# Design review: a minibinder against an ABM domain-containing protein

The target is an ABM domain-containing protein from the Terrabacteria group, possibly one domain of a longer chain.

Target sequence: MSVVKINAIHVPEGKGPELEQASRPVPTRWTPGFEGFQLLRPVKGDDRYFVVTTWATEEDYRNWRDGKAGEHHGGDRRPVATGADLLEFETVEF

Starting design, a 92-residue minibinder: SEEDEERDLYILLNVFLIFAEILNEAKFALENGTYDDPEAEGLDPEEFARFVKRKARRRMRRVYRRNMRKIKSPSVKYRLRLLYDVMIAIVN

A model of the two together, with the target as the first chain:
């Protein structure tokens, strides 16, 4: 069952183009279960950028989160991605 | 080489997602007044906010430096710098 994780971030005025340029084409084949990446620019209704990742299963996301993300820290406890700005979804199959 | 550039782009993707998680942790801490670090204890709200932001910036800098050393492609290095600058601006 496919899952979608969205990190919503407030980008300071004028910094959107820089974020978009940094995020241009990113390969997916090196991360087990990773299916895609999208950066959504706000237009109306919400003023945040959405960093959208799609994973084949929740377990694939958790394996990445607990493995690779944890390696960025030299001595502090690995942060747990929780809070109002992380949105989690399951895709509906028809 | 193509292999080196693909590896560099993979590194960039992981860093981007790690930065996003650091931001979310910082926002959660600021919204709830809680941070899992003994040095945060006893701080008034203004001191606490400065502490959380400083820790987020330090964590991002560490991730940035570690991964910049691994990247060989000049174009990918440029993109990582852009990403880092934006993420720091968001924290500030």

The binder's first helix lies across a largely hydrophobic site that includes the target's Phe34, Phe37, Val51 and Trp64, with the charged Arg29 and Asp85 toward either end. Its third helix meets the target around Glu18 to Arg24, and its second reaches the target's His72. Everything said here about structure and binding comes from computational prediction, and none of it has been measured.

## 1. T34E

Thr34 sits in a binder loop and makes no lasting contact with the target. Predicted binding with T34E holds, and the starting design stays. The glutamate finds no partner either, which probably explains why the added charge matters so little.

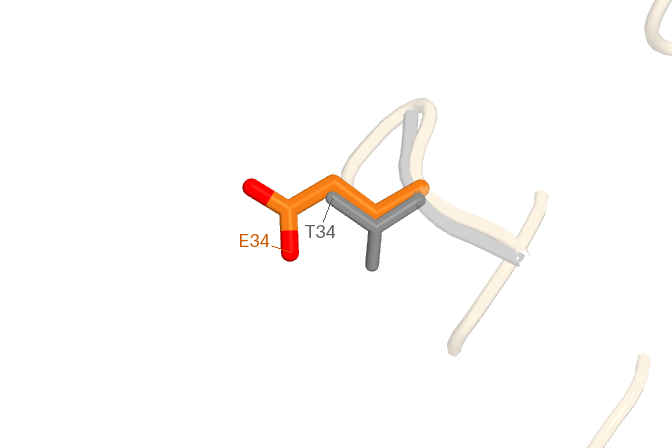
T34E, with the old side chain gray and the new one orange; target residues, blue in close-ups, are too distant to appear here. Dashes in these pictures mark polar contacts in a single prediction; the text goes by what most predictions agree on, which may be fewer bonds.

## 2. L17F and L82M

In the binder's first helix, Leu17 rests against the target's Thr53 and Trp64, while Leu82 in the third helix meets the target's Glu18 and Gln21. Relative to the starting design, the pair is predicted to be detrimental to binding, and it is dropped.

Phe17 keeps the leucine's partners and also reaches the target's Asn7 and Tyr61, and Met82 trades the target's Glu18 for Ala22. Touching more residues need not mean fitting better: the ring may be too bulky here, though the methionine could also be responsible.

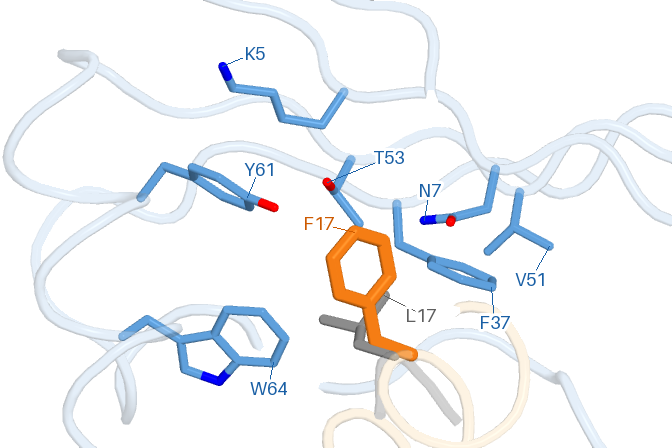
L17F among target residues including Asn7, Thr53, Tyr61 and Trp64.

## 3. A20N and D36E

Ala20 in the binder's first helix touches the target's Asn7, and Asp36 in a binder loop forms a salt bridge with the target's Arg77. One would expect this variant to bind about as tightly as the starting design, which remains in place.

Asn20 still lies against Asn7, Glu36 loses the salt bridge, and the binder's Tyr10 gains contact with the target's Thr31. Either the bridge contributes little or the changes offset each other.

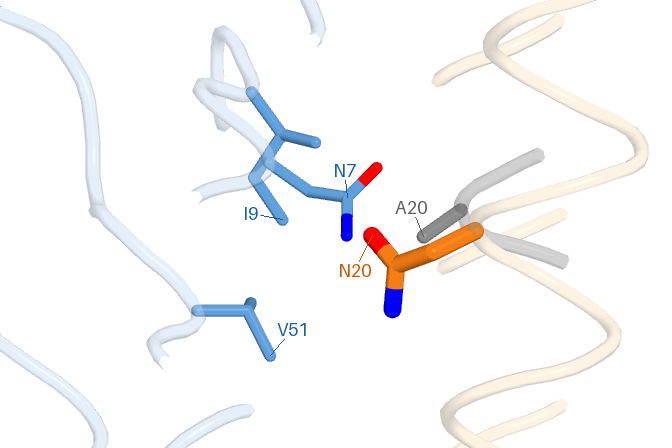
A20N beside the target's Asn7, Ile9 and Val51.

## 4. Y10H and L23R

Both positions are in the binder's first helix, where Tyr10 leans on the target's Trp30 and Leu23 on its Ile9. In the predictions, the pair appears to be neutral and is not kept.

His10 stays on Trp30 and adds a hydrogen bond to the target's Thr31. Arg23 leaves Ile9 for a salt bridge with the target's Asp85. The polar gains may only just repay the lost hydrophobic contact.

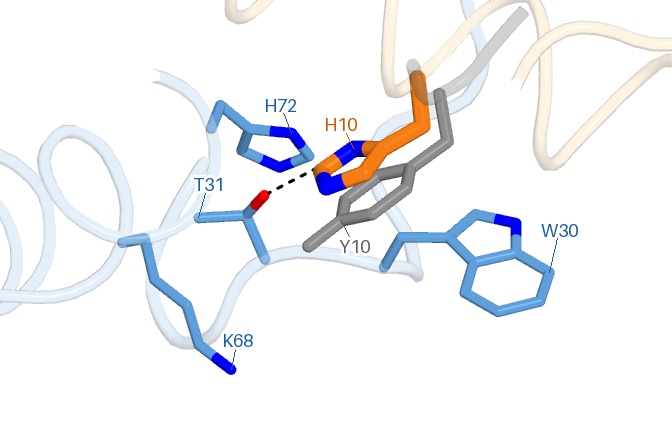
Y10H with the target's Trp30, Thr31, Lys68 and His72.

## 5. R59N

Arg59, in the binder's second helix, only grazes the target's Pro79. R59N has a neutral influence on modelled binding, so the arginine stays.

Asn59 is just as marginal, brushing the target's Asp76. Elsewhere, the binder's Glu21 gains a salt bridge to the target's Arg65 and Leu17 reaches the target's Phe37, while the binder's Asn24 loses its hydrogen bond to the target's Asn7. These shifts may roughly cancel.

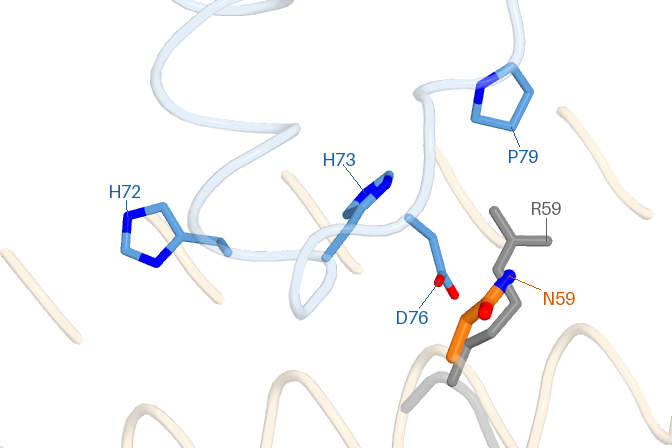
R59N near the target's His72, His73, Asp76 and Pro79.

## 6. I22G

Ile22 belongs to the binder's first helix but has no consistent partner on the target. If the binder acquires I22G, the complex is predicted to be about as stable as before, and the mutation is left behind.

Gly22 has no partner either, although the binder's Glu21 gains a hydrogen bond to the target's Tyr61 and its Lys70 a salt bridge to the target's Glu71. Glycine usually destabilizes helices, but no net cost shows here.

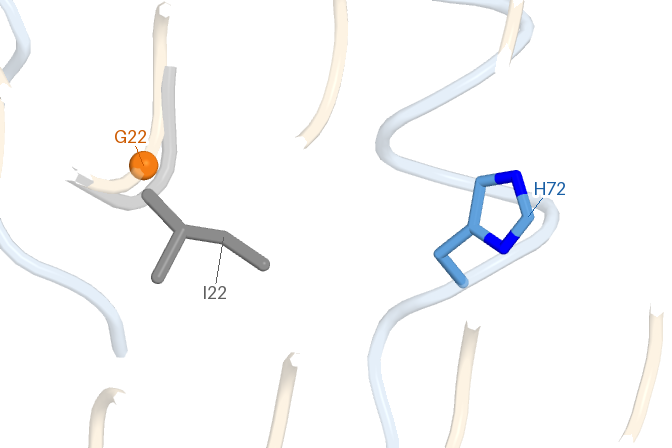
I22G near the target's His72.

## 7. F16Y

Phe16, midway along the binder's first helix, sits against the target's Leu19, Phe37 and Val51. Predicted binding with F16Y improves, and this variant becomes the best design so far.

Tyr16 keeps its ring against Phe37 and Val51, and in place of Leu19 it now touches and hydrogen bonds to the target's Ser23. The binder's Tyr10 also picks up the target's Thr31. The likely benefit is that the added hydroxyl finds a polar partner beside a hydrophobic patch while the aromatic packing largely survives.

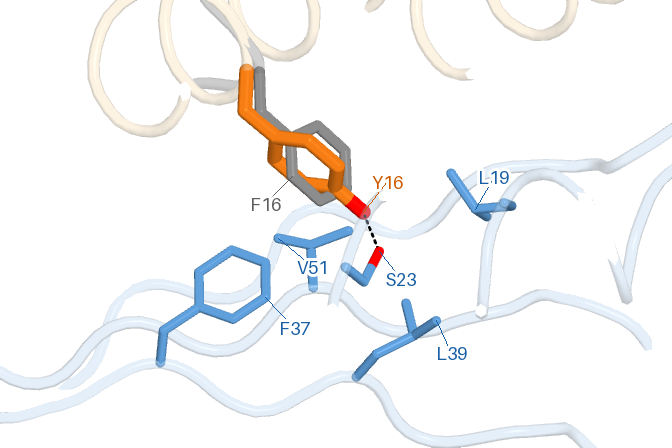
F16Y among the target's Leu19, Ser23, Phe37, Leu39 and Val51.

## 8. Y78F

Tyr78, in the binder's third helix, makes only glancing contact with the target's Gln21. Relative to the F16Y design, Y78F is predicted to be neutral for binding and is not adopted. Phe78 brushes Gln21 in the same way, suggesting that this hydroxyl does little at the interface.

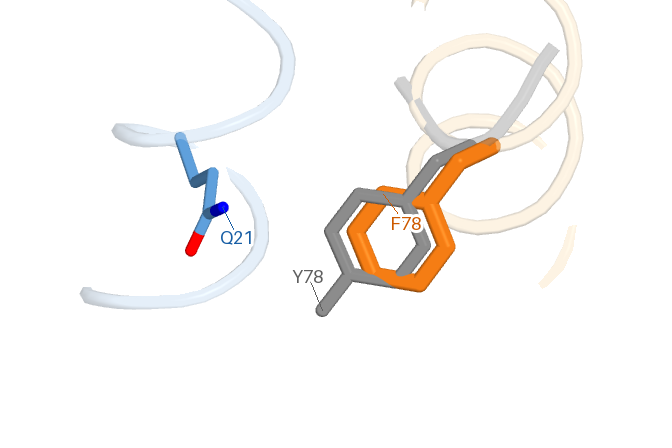
Y78F beside the target's Gln21.

## 9. N14Q

Asn14, in the binder's first helix, hydrogen bonds to the target's Trp64 and lies against its Lys68. One would expect the N14Q variant to bind more tightly than the best design so far, and the mutation is carried forward with F16Y.

Gln14 hydrogen bonds to both Thr31 and Trp64 of the target. Its extra methylene probably gives the amide the reach to span them. Nearby packing also rearranges, with the binder's Leu17 leaving the target's Thr53 for Phe34 and Trp55, which may contribute.

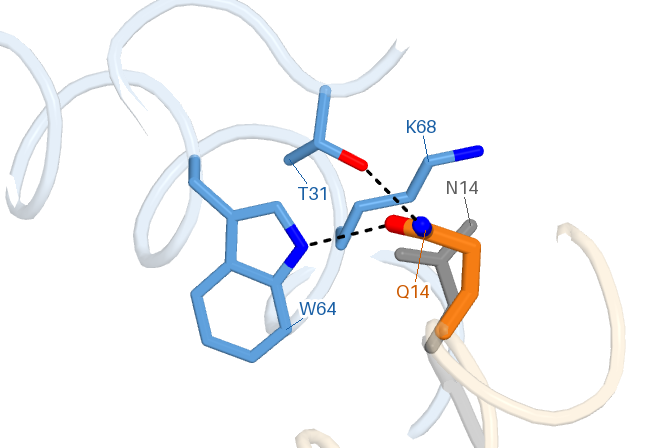
N14Q with the target's Thr31, Trp64 and Lys68.

## 10. Y16L

The binder's Tyr16 hydrogen bonds to the target's Ser23 and presses against its Phe37 and Val51. In the predictions, Y16L appears to compromise binding severely, so the tyrosine stays.

Of those partners, Leu16 retains only Phe37. The neighbouring binder residue, Leu17, also loses the target's Phe34, Phe37 and Trp55 and returns to Thr53. Hydrophobicity alone seems insufficient at position 16: leucine has neither the ring to fill the space nor the hydroxyl to reach Ser23.

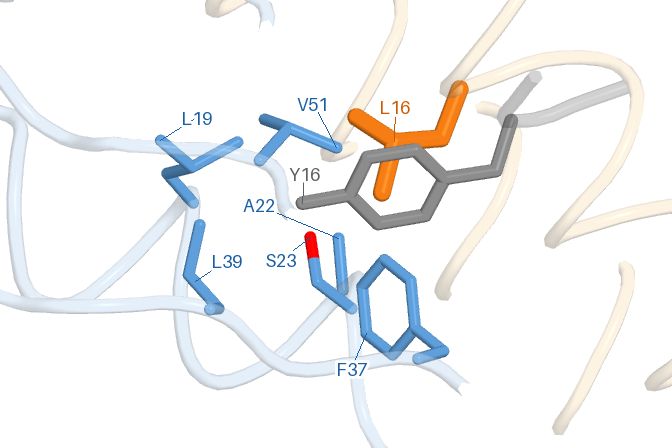
Y16L among target residues including Ser23, Phe37 and Val51.

## 11. R58Y

Arg58, in the binder's second helix, is only just within reach of the target's Asp76. R58Y has a neutral influence on computed binding and is not retained.

Tyr58 makes no persistent contact. The binder's Arg62 loses its links to the target's His73 and Asp76, and its Tyr35 leaves the target's Pro79, which suggests that these peripheral contacts carry little weight.

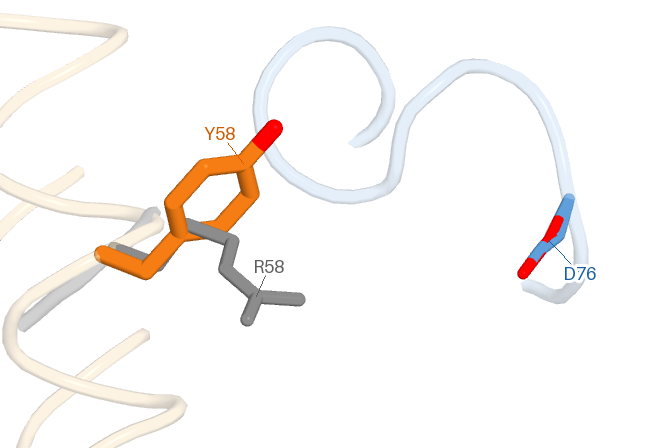
R58Y near the target's Asp76.

## 12. L23M

Leu23, in the binder's first helix, rests on the target's Ile9. With L23M in the binder, the modelled complex is about as stable as before, and the leucine stays.

Met23 covers the same Ile9, with some reshuffling of packing elsewhere. One hydrophobic side chain apparently substitutes for another, and the earlier neutral variant containing L23R also points to a tolerant position.

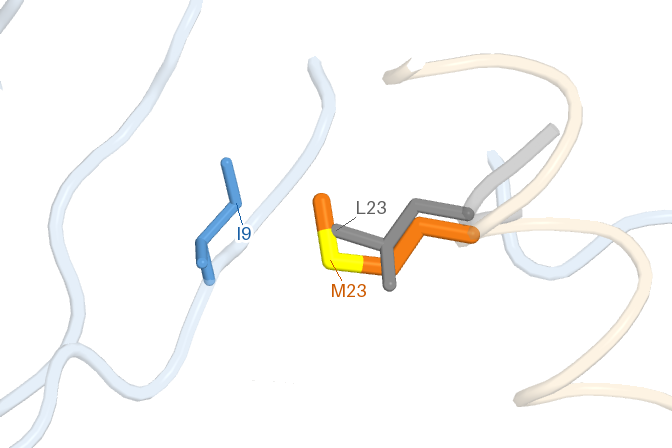
L23M against the target's Ile9.

## 13. F28H

Phe28, late in the binder's first helix, lies along Val80, Ala81 and Thr82 of a target loop. Predicted binding with F28H holds, leaving the best design so far unchanged.

His28 contacts the target's Ala81, Gly83 and Ala84 and hydrogen bonds to the Gly83 backbone. The loop seems to accommodate a polar ring by offering different contacts of similar worth.

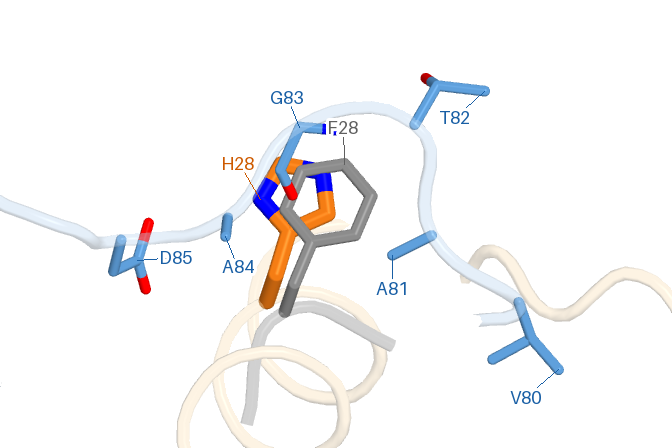
F28H alongside the target's Val80 through Asp85.

## 14. L9F and L17F

In the binder's first helix, Leu9 touches the target's Val26 and Pro27, and Leu17 nestles among the target's Phe34, Phe37, Trp55 and Trp64. Relative to the best design so far, the pair is predicted to be highly detrimental to binding, and it is discarded.

The binder shifts on the target. Phe9 now meets the target's Pro25, Val26, Thr28 and Phe37, while Phe17 meets its Lys5, Asn7, Thr53, Tyr61 and Trp64. The binder's Glu6 loses its salt bridge to the target's Arg29, and Gln14 its hydrogen bond to the target's Thr31. The larger rings probably push the helix out of place. Neither mutation is isolated, but both variants containing L17F fare worse.

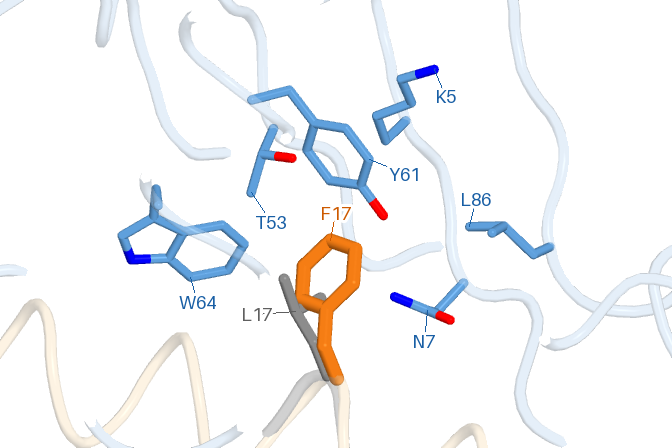
L17F, with the old binder laid onto the new pose, among target residues including Asn7, Thr53, Tyr61 and Trp64.

## 15. A20L and D37N

Ala20 in the binder's first helix contacts the target's Asn7, and Asp37 in a binder loop lies against the target's Arg77. One would expect this variant to bind more tightly than the best design so far, and both mutations are carried forward.

Leu20 keeps Asn7 and extends to the target's Val51, which the binder's Tyr16 also touches. Asn37 only skims the target's Asp76, which gains a salt bridge with the binder's Arg59. Leucine plausibly fills hydrophobic space that alanine, and the asparagine tried earlier, leave open. Because the mutations arrive together, neither can be credited alone.

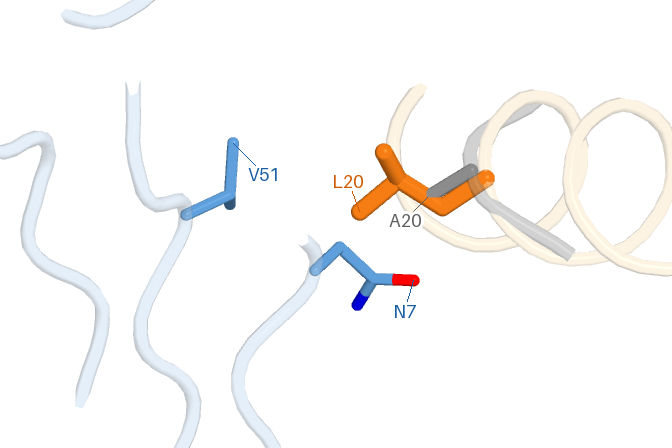
A20L with the target's Asn7 and Val51.

## 16. R79Q

Arg79, in the binder's third helix, lies against the target's Ala22 and Arg24 and hydrogen bonds to the backbone of each. In the predictions, R79Q appears to compromise binding, so the arginine stays.

Gln79 keeps the packing and the Ala22 backbone bond, but its hydrogen bond to Arg24 no longer goes to the backbone. Arginine's long, positively charged side chain probably suits these backbone carbonyls better than a shorter, neutral amide does.

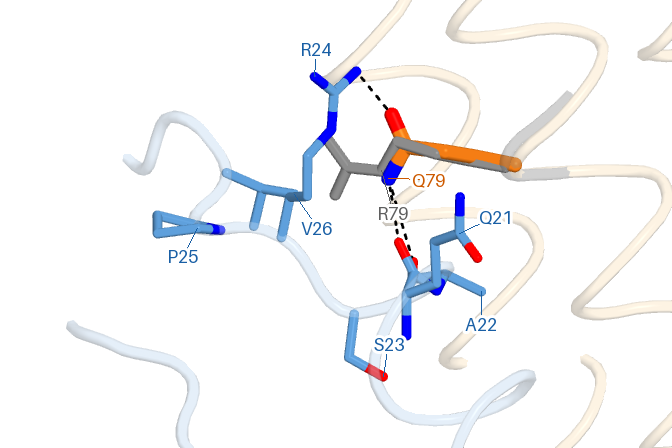
R79Q beside the target's Gln21 through Val26.

## 17. F28W

In the best design so far, the binder's Phe28 touches the target's Ala81. F28W has a neutral influence on predicted binding and is not taken up.

Trp28 hydrogen bonds to the target's Thr82 and rests on its Gly83, while the binder's Arg59 loses its salt bridge to the target's Asp76. As with histidine, a different ring seems to find an equivalent fit along this loop.

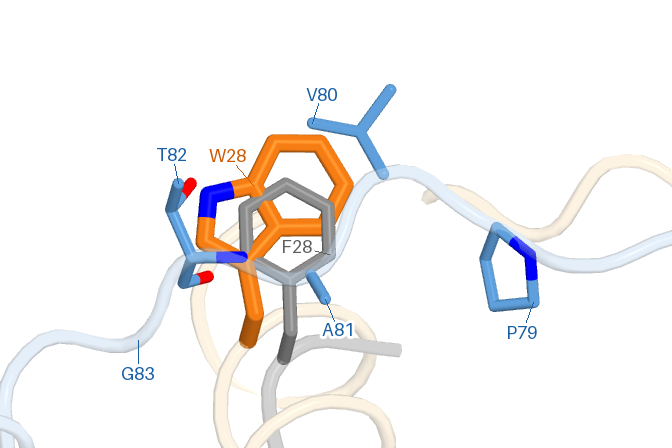
F28W alongside the target's Pro79 through Gly83.

## 18. L17H

The binder's Leu17 sits against the target's Trp55 and Trp64. If the binder acquires L17H, the complex is predicted to be far less stable, and the leucine is retained.

His17 touches the target's Tyr61 and Trp64 but not Trp55, and the binder's Gln14 loses its hydrogen bonds to the target's Thr31 and Trp64. Burying a polar ring here is probably costly. Shape may matter too, since phenylalanine at this position also ends up against Tyr61 in variants that fare worse.

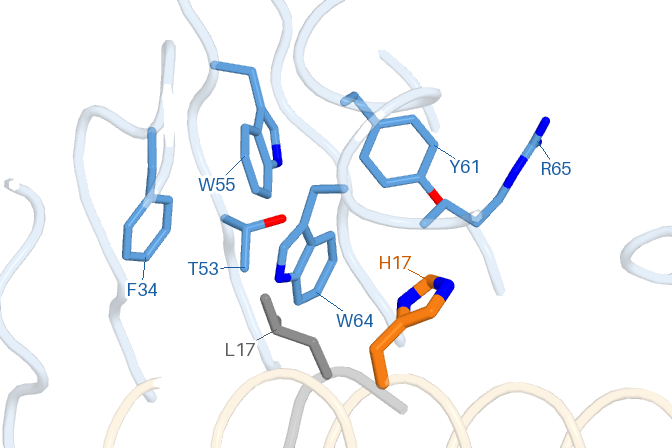
L17H among target residues including Phe34, Trp55, Tyr61 and Trp64.

## The final design and what this target wants

The best design overall is variant 15, which carries N14Q, F16Y, A20L and D37N. It is predicted to bind far better than the starting design, and its interface is modelled with confidence.

Final sequence: SEEDEERDLYILLQVYLIFLEILNEAKFALENGTYDNPEAEGLDPEEFARFVKRKARRRMRRVYRRNMRKIKSPSVKYRLRLLYDVMIAIVN

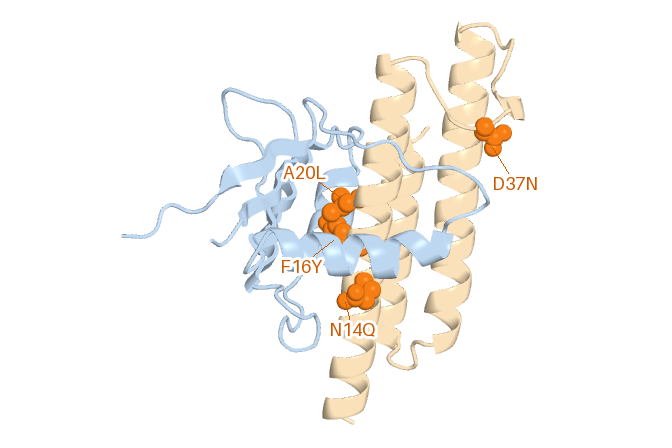
The whole final complex, with the target pale blue, the binder pale orange and the side chains that differ from the start as orange spheres.

The predictions favor a binder anchored by the middle of its first helix. At position 16 they favor tyrosine, with its ring on the target's Phe37 and Val51 and its hydroxyl at the target's Ser23. At position 14 they favor glutamine, long enough to bridge the target's Thr31 and Trp64, and at position 17 leucine, against the target's tryptophans. Leucine at 20 is also favored, though only tested alongside D37N. On the third helix, position 79 does better with arginine, bonded to the target's backbone, than with glutamine.

Binder positions 22, 23, 28, 34, 58, 59 and 78 tolerate the mutations tried, and new polar contacts at the rim bring no clear predicted gain by themselves. The changes to avoid are leucine at 16, histidine and probably phenylalanine at 17, and enlarging positions 9 and 17 together.